A loop tyrosine stands out in the site studied here on the bacterial small ribosomal subunit protein bS6, with several residues of the starting nanobody gathered around it. The rest of the site spreads mainly over that loop and neighbouring strands.

Target sequence: MLTEYEMVTLFHPRLDEEGVEQVSQWLQDRIASLGGEDITVIPWGRRKLAYPIQKQLEATYIQIDFKLDGSRVAELTRAMRIHEDIMRQLVVRKQDL

Starting nanobody: QVQLQESGGGLVQAGGSLRLSCAASGNSYILLIGGWYRQAPGKEREFVAGILSADPDYADSVKGRFTISRDNAKNTVYLQMNSLKPEDTAVYYCAAEAYKQIKFYWGQGTQVTVSS

A model of the two together, with the target as the first chain:
Amino acid sequence: MLTEYEMVTLFHPRLDEEGVEQVSQWLQDRIASLGGEDITVIPWGRRKLAYPIQKQLEATYIQIDFKLDGSRVAELTRAMRIHEDIMRQLVVRKQDL
Amino acid sequence: QVQLQESGGGLVQAGGSLRLSCAASGNSYILLIGGWYRQAPGKEREFVAGILSADPDYADSVKGRFTISRDNAKNTVYLQMNSLKPEDTAVYYCAAEAYKQIKFYWGQGTQVTVSS
Repeated sequence: MLTEYEMVTLFHPRLDEEGVEQVSQWLQDRIASLGGEDITVIPWGRRKLAYPIQKQLEATYIQIDFKLDGSRVAELTRAMRIHEDIMRQLVVRKQDL
Repeated sequence: QVQLQESGGGLVQAGGSLRLSCAASGNSYILLIGGWYRQAPGKEREFVAGILSADPDYADSVKGRFTISRDNAKNTVYLQMNSLKPEDTAVYYCAAEAYKQIKFYWGQGTQVTVSS
């Protein structure tokens, strides 16, 4: 059973447009490899942070909407936590919004 | 509209502990990006601690003494302050960013006074 998710990711501001696109594509490929479907990328652009994260005062925000089996979400977030250009992620079930 | 309600401030002796709470009112299923700032008289407001999802961040001056946490079911962020020092005396403000709105909301502030 696939659940609808929205994921907001914060990329390190050192990434330029090409770098953001490459990591975004990596995320999409990872979601698809886990059986994810209906993947849509919604860029928010570079935004100021409410507080410093990794000593940065801003980040590049990307929203990714997708459907995925809930049991596979931890695998996705685990892969993201070790990626050095992804500072944080927040995954929310769409039905909870 | 998000509203933040702070509690837990007060007067405490140096070396003591306080626990601050910040409850967000609104949709109970929305996770807020939350944090704490403080402002001492005559000084600029400074970052103390923040939490996004499960990952905390701390100002160097409070690392090892303060712990931030959140309870998603209650939409509440906590700041456990241990080993308090007189220089921790300040008004402590809760801050949050509403999901998808990119707006900062601030609490009214709660006074923390640490006597020597």

All structures are predicted, and every outcome is computed from them rather than measured. Numbering runs sequentially along each chain and follows no antibody scheme. Each trial alters the working design, meaning the best binder so far.

## Trial 1: positions 57 and 99

For binding to the target, D57->E with Y99->S is predicted to be detrimental. Beforehand, binder D57 forms a salt bridge with target R88, while Y99 in CDR3 hydrogen-bonds to target E6 and covers V8, L90 and L97. Serine is probably too small to replace that ring, but the variant cannot be placed reliably and neither change is tested alone. The starting design stays.

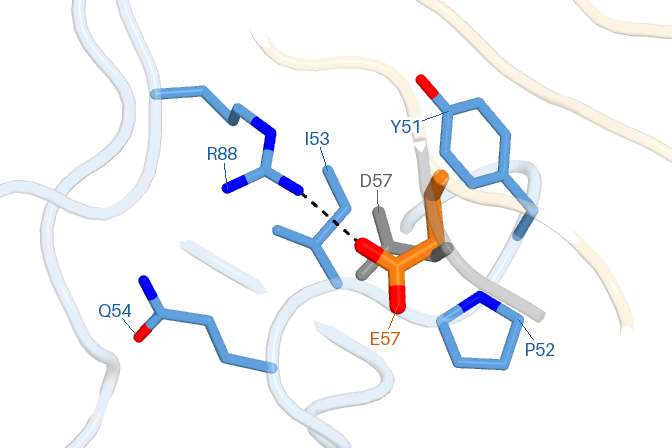
D57->E near target Y51 and R88, with the old side chain gray, the new one orange and target residues blue. The close-ups each come from a single predicted structure, whose polar contacts are dashed; the text follows the consensus of the predictions, so the two can differ.

## Trial 2: positions 52 and 102

Computed scoring places L52->F with I102->E above the working design. In CDR2, F52 keeps the backbone hydrogen bond to target Y51 and the contact with R88, and also reaches L10 and Q89. Binder E102 settles against target R47, which isoleucine only grazed. Broader aromatic packing and complementary charge may both help, and both changes are kept.

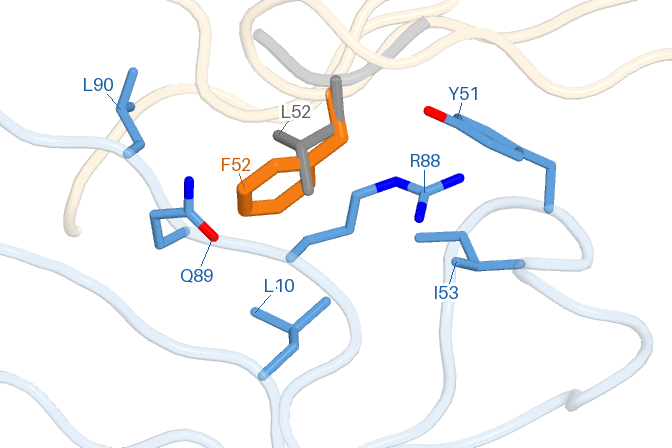
L52->F among target L10, Y51, R88 and Q89.

## Trial 3: positions 33 and 97

With I33->M and E97->Q, the binder's predicted hold on the target tightens. M33 in CDR1 lies against target A50 and Y51 as isoleucine did, and binder residue 97 remains at the fringe of target Y61. Apart from binder F104 now meeting target L49, the contacts offer little explanation. Both changes carry forward.

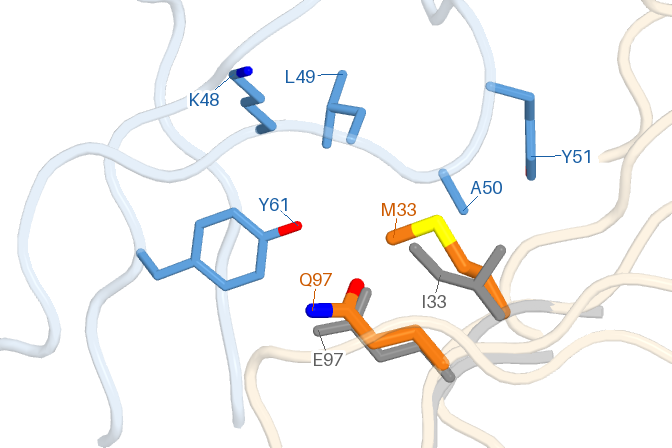
I33->M and E97->Q beside target A50, Y51 and Y61.

## Trial 4: positions 51 and 53

If I51->V and S53->A are introduced into the binder, binding is expected to stay about the same. Binder residue 51 bonds to target Y51 through its backbone, which valine preserves, and alanine rests on target L90 as serine did. A new hydrogen bond from binder Q97 to target Y61 brings no evident gain, and the pair is not adopted.

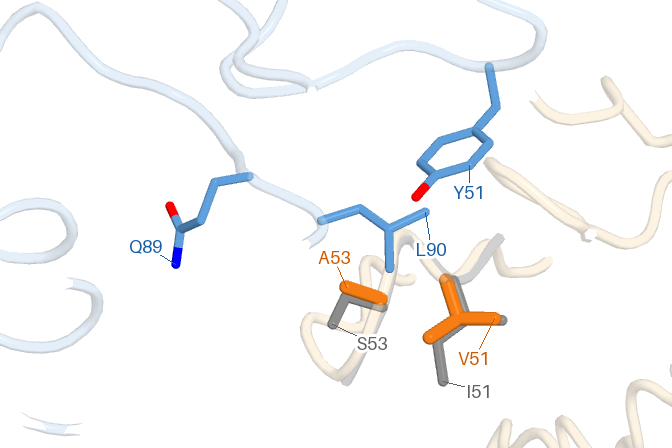
I51->V and S53->A with target Y51, Q89 and L90.

## Trial 5: positions 52 and 55

F52->R with D55->N is predicted to be strongly detrimental to binding. Binder F52 had nestled among target L10, R88, Q89 and L90, with binder D55 also against that arginine. The variant has no dependable modelled position. Adding a positive charge and removing a negative one beside target R88 is a plausible cause, and both changes are dropped.

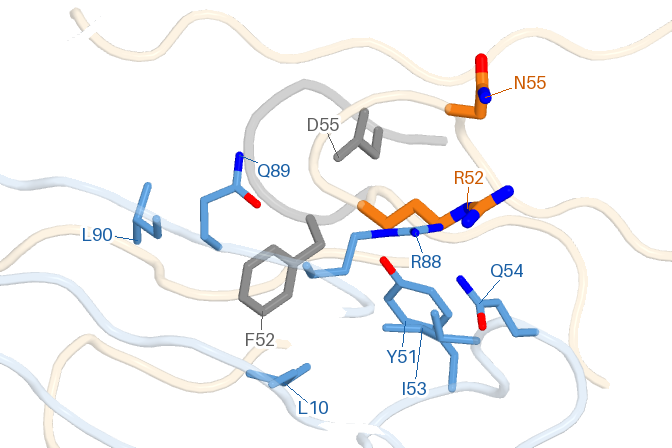
F52->R and D55->N, laid onto the earlier design's pose, near target L10, R88 and L90.

## Trial 6: positions 30, 33 and 55

The prediction for I30->F, M33->L and D55->W falls below the working design. Binder F30 reaches target L90, and the tryptophan spans target R81 and R88. However, leucine gives up methionine's contact with target A50, and binder L32 leaves target L90 as binder Y99 arrives there. The added bulk brings no net benefit, though no single change can be blamed. None is kept.

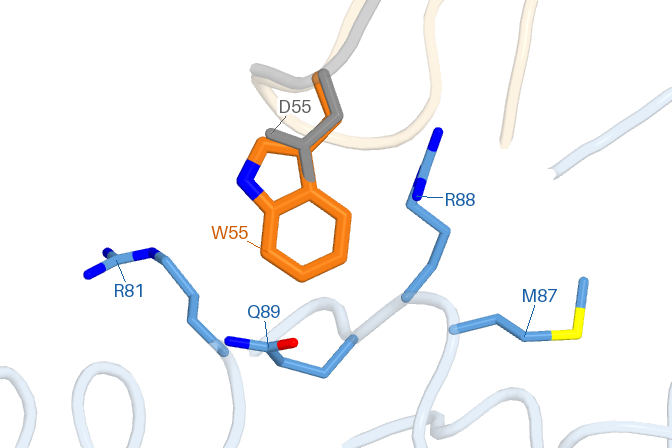
D55->W beside target R81 and R88.

## Trial 7: positions 99 and 104

With Y99->R and F104->Y, the modelled hold on the target loosens. Binder R99 forms a salt bridge with target E6 but no longer covers V8, while binder Y104 adds hydrogen bonds to the target backbone from K48 to A50. Salt bridges from binder K100 to target E6 and from binder E102 to target R47 disappear, so the new polar contacts may merely displace existing ones. The working design stands.

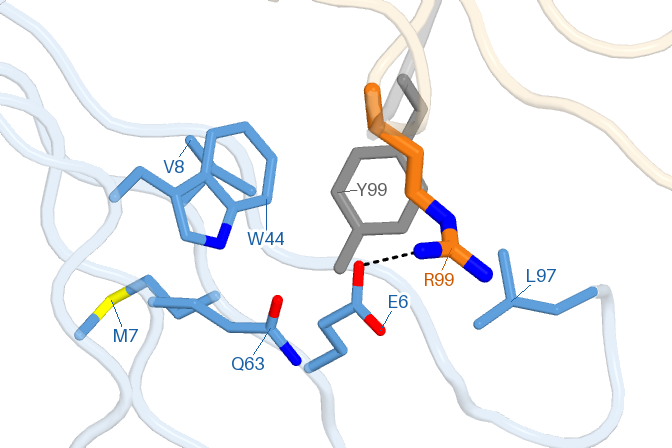
Y99->R near target E6, V8, W44 and L97.

## Trial 8: positions 34 and 104

If G34->A and F104->N are introduced, binding is expected to improve greatly. Where phenylalanine lay across target K48 to A50, binder N104 hydrogen-bonds to the backbone of target L49 and still touches A50. Binder Q97 gains hydrogen bonds to target Y61 and the K48 backbone, although binder E102 loses its salt bridge.

A compact amide may suit this exposed backbone better than a ring. Binder A34, like glycine, hardly meets target Y51, but it could contribute indirectly. Both changes are kept.

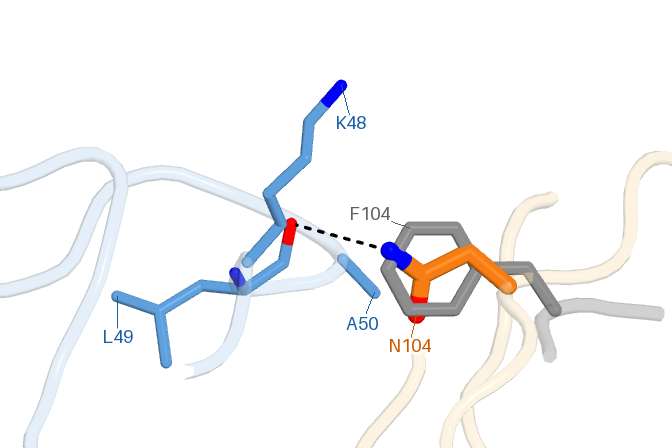
F104->N along target K48, L49 and A50.

## Trial 9: positions 57 and 104

For predicted binding, D57->E with N104->Y is highly detrimental. Binder E57 retains the salt bridge to target R88 but trades the hydrogen bond to Y51 for one to the Q54 backbone. Binder Y104 bonds to the backbone of target A50 instead of L49, and binder M33 loses contact with both. The longer side chains may disturb the fit around the target loop, and neither is retained.

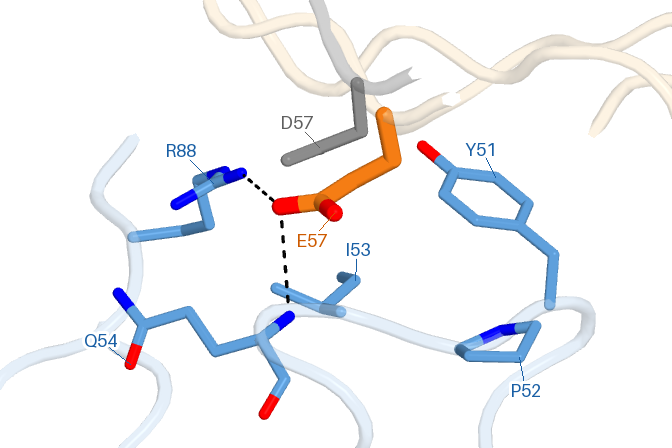
D57->E among target Y51, I53, Q54 and R88.

## Trial 10: positions 50 and 102

Computed scoring puts G50->F with E102->Q far below the working design. Binder F50 presses on target Y51, which glycine scarcely reached, and binder Q102 largely withdraws from target R47. Binder M33 again loses target L49 and A50. Crowding at the tyrosine, the missing negative charge or both could be responsible, and the pair is discarded.

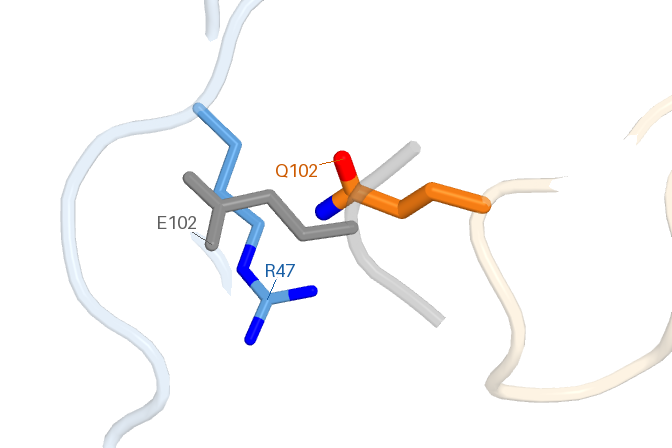
E102->Q beside target R47.

## Trial 11: positions 30, 53 and 101

With I30->F, S53->G and Q101->L, the binder's hold is predicted to tighten. Binder I30 only brushed target L97, whereas F30 covers the hydrophobic patch of target L90, V92 and L97. Binder residues 53 and 101 stay peripheral. Burial of that patch is a likely contributor, yet I30->F was also part of the losing set in trial 6, where it reached only L90, so its value may depend on context. All three changes carry forward.

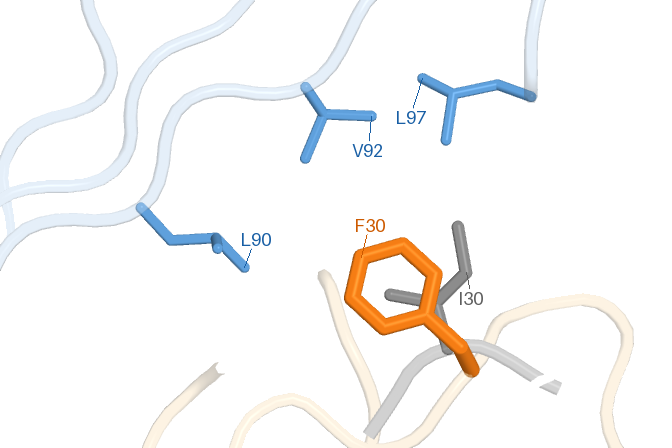
I30->F with target L90, V92 and L97.

## Trial 12: positions 57, 99 and 102

If D57->S, Y99->I and E102->T are introduced, binding is expected to weaken. Binder S57 hydrogen-bonds to target R88 but lacks the salt bridge and the contacts with Y51. Binder I99 keeps target V8 while losing E6, W44 and L97. A hydrogen bond from binder T102 to target R47 apparently cannot compensate, and the working design is unchanged.

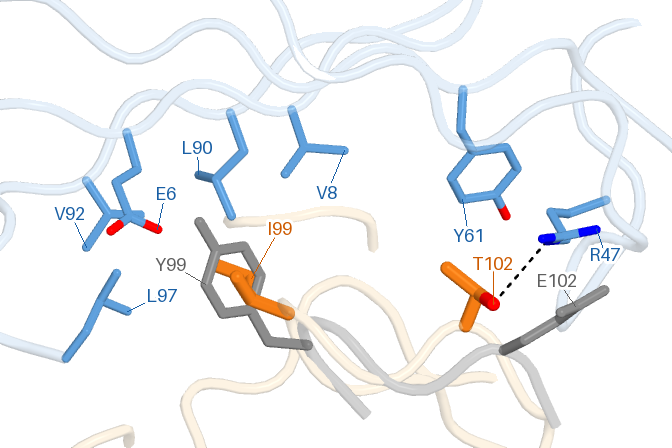
Y99->I and E102->T near target E6, V8, R47 and L97.

## Trial 13: positions 33 and 103

For binding to the target, M33->E with K103->G is predicted to be neutral. Binder E33 gives up target L49 and Y51 but hydrogen-bonds to Y61 and the A50 backbone. Binder Q97 meanwhile loses target Y61, so gains and losses may cancel. Binder residue 103 makes no consistent contact in either form. Neither change is adopted.

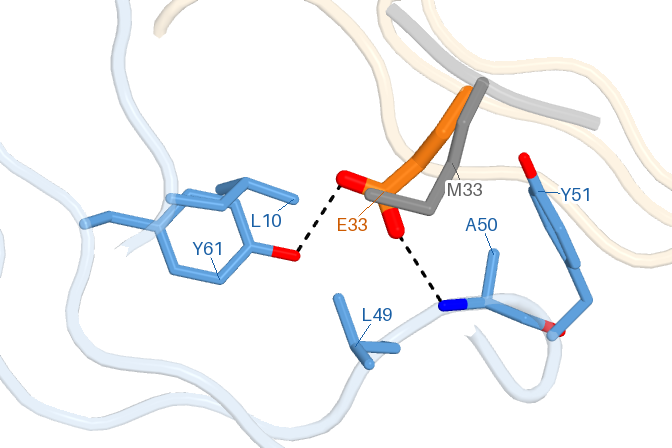
M33->E among target L49, A50, Y51 and Y61.

## Trial 14: positions 50 and 57

The computation ranks G50->A with D57->F below the working design. Both new side chains touch target Y51, but phenylalanine cannot supply aspartate's hydrogen bond to it or the salt bridge to target R88, which passes to binder D55. Target Y51 also switches backbone partners, from binder F52 to G35 and W36. Nonpolar packing seems a poor substitute for the earlier polar network, and the changes are dropped.

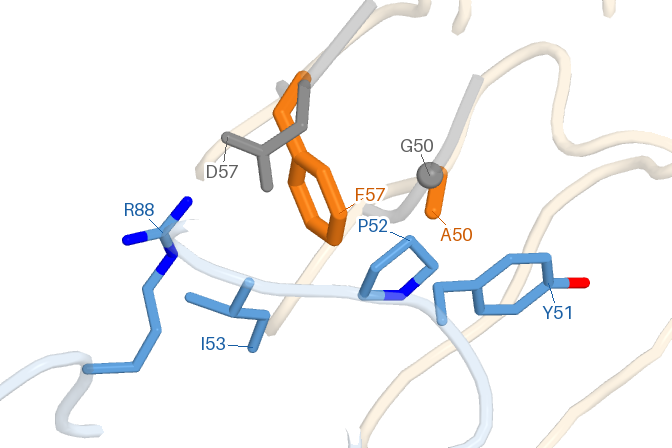
G50->A and D57->F near target Y51, I53 and R88.

## Trial 15: positions 34, 102 and 104

With A34->M, E102->D and N104->D, the modelled hold loosens sharply. Binder D102 forms a salt bridge with target R47, and binder M34 remains marginal to target Y51. Binder D104 loses the hydrogen bonds to the backbone of target K48 and L49. Aspartate lacks asparagine's hydrogen-bond donor, which may explain the decline, although methionine's bulk could also matter. None of the changes is kept.

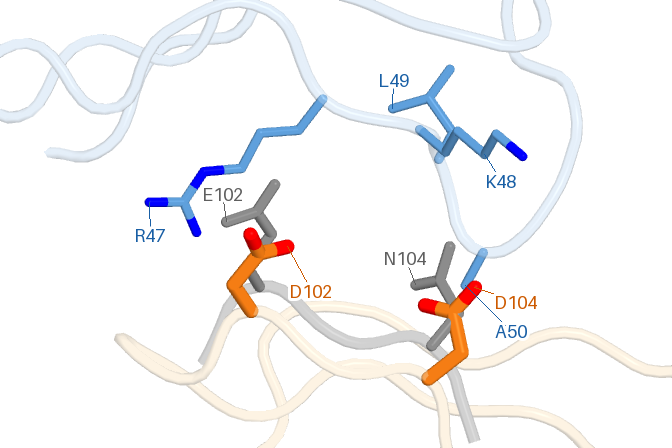
E102->D and N104->D along target R47, K48, L49 and A50.

## Trial 16: positions 55 and 99

Introducing D55->N and Y99->D is expected to weaken binding. Binder N55 makes closer contact with target R88. Binder D99 abandons target V8, W44 and L97 and sets a negative charge beside E6, where tyrosine made a hydrogen bond. Repulsion and lost packing are the likely causes, and the working design stays.

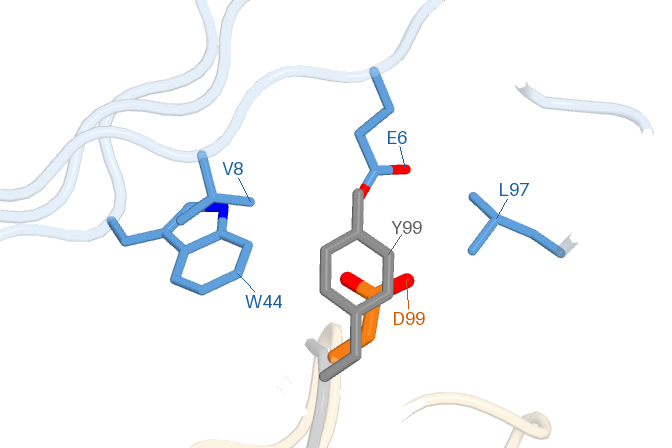
Y99->D near target E6, V8, W44 and L97.

## The resulting design and what the target favors

The best design overall comes from trial 11 and is predicted to bind far better than the start, with a confidently modelled interface. It carries I30->F, I33->M, G34->A, L52->F, S53->G, E97->Q, Q101->L, I102->E and F104->N.

Final sequence: QVQLQESGGGLVQAGGSLRLSCAASGNSYFLLMAGWYRQAPGKEREFVAGIFGADPDYADSVKGRFTISRDNAKNTVYLQMNSLKPEDTAVYYCAAQAYKLEKNYWGQGTQVTVSS

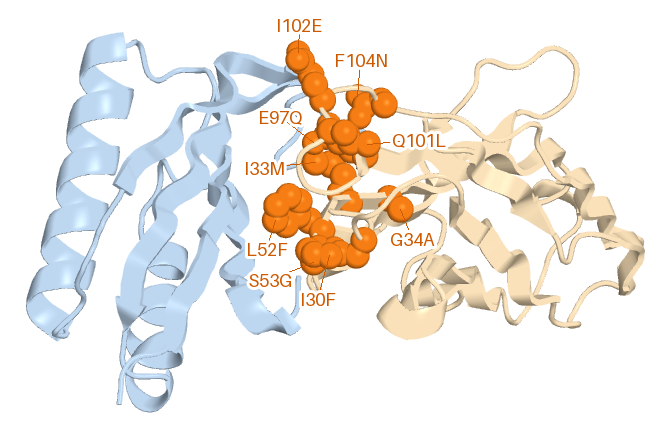
The whole final complex, with the target pale blue, the binder pale orange and side chains that differ from the start as orange spheres.

Because changes were always tested in groups, the preferences at single positions are inferences. The predictions favor enclosing target Y51 with binder M33, framework Y37 and F47, and the backbone of residue 52. Binder D57 completes this arrangement with a short acidic side chain that links target Y51 and R88. Along the target backbone from K48 to A50, they favor neutral amides at binder positions 97 and 104, with a glutamate at 102 facing target R47.

Over the target's strands, the predictions favor aromatic rings. Binder F52 sits against target L10, R88 and Q89, and binder F30 covers target L90, V92 and L97. Binder Y99 combines hydrophobic packing with a hydrogen bond to target E6, which also pairs with binder K100.

Every variant that replaces binder D57 or Y99 fares worse. The predictions also argue against enlarging binder G50, placing a positive charge at 52, or putting a ring or an acid at 104. An added contact is of little use when it comes at the expense of the fit around the target's tyrosine loop.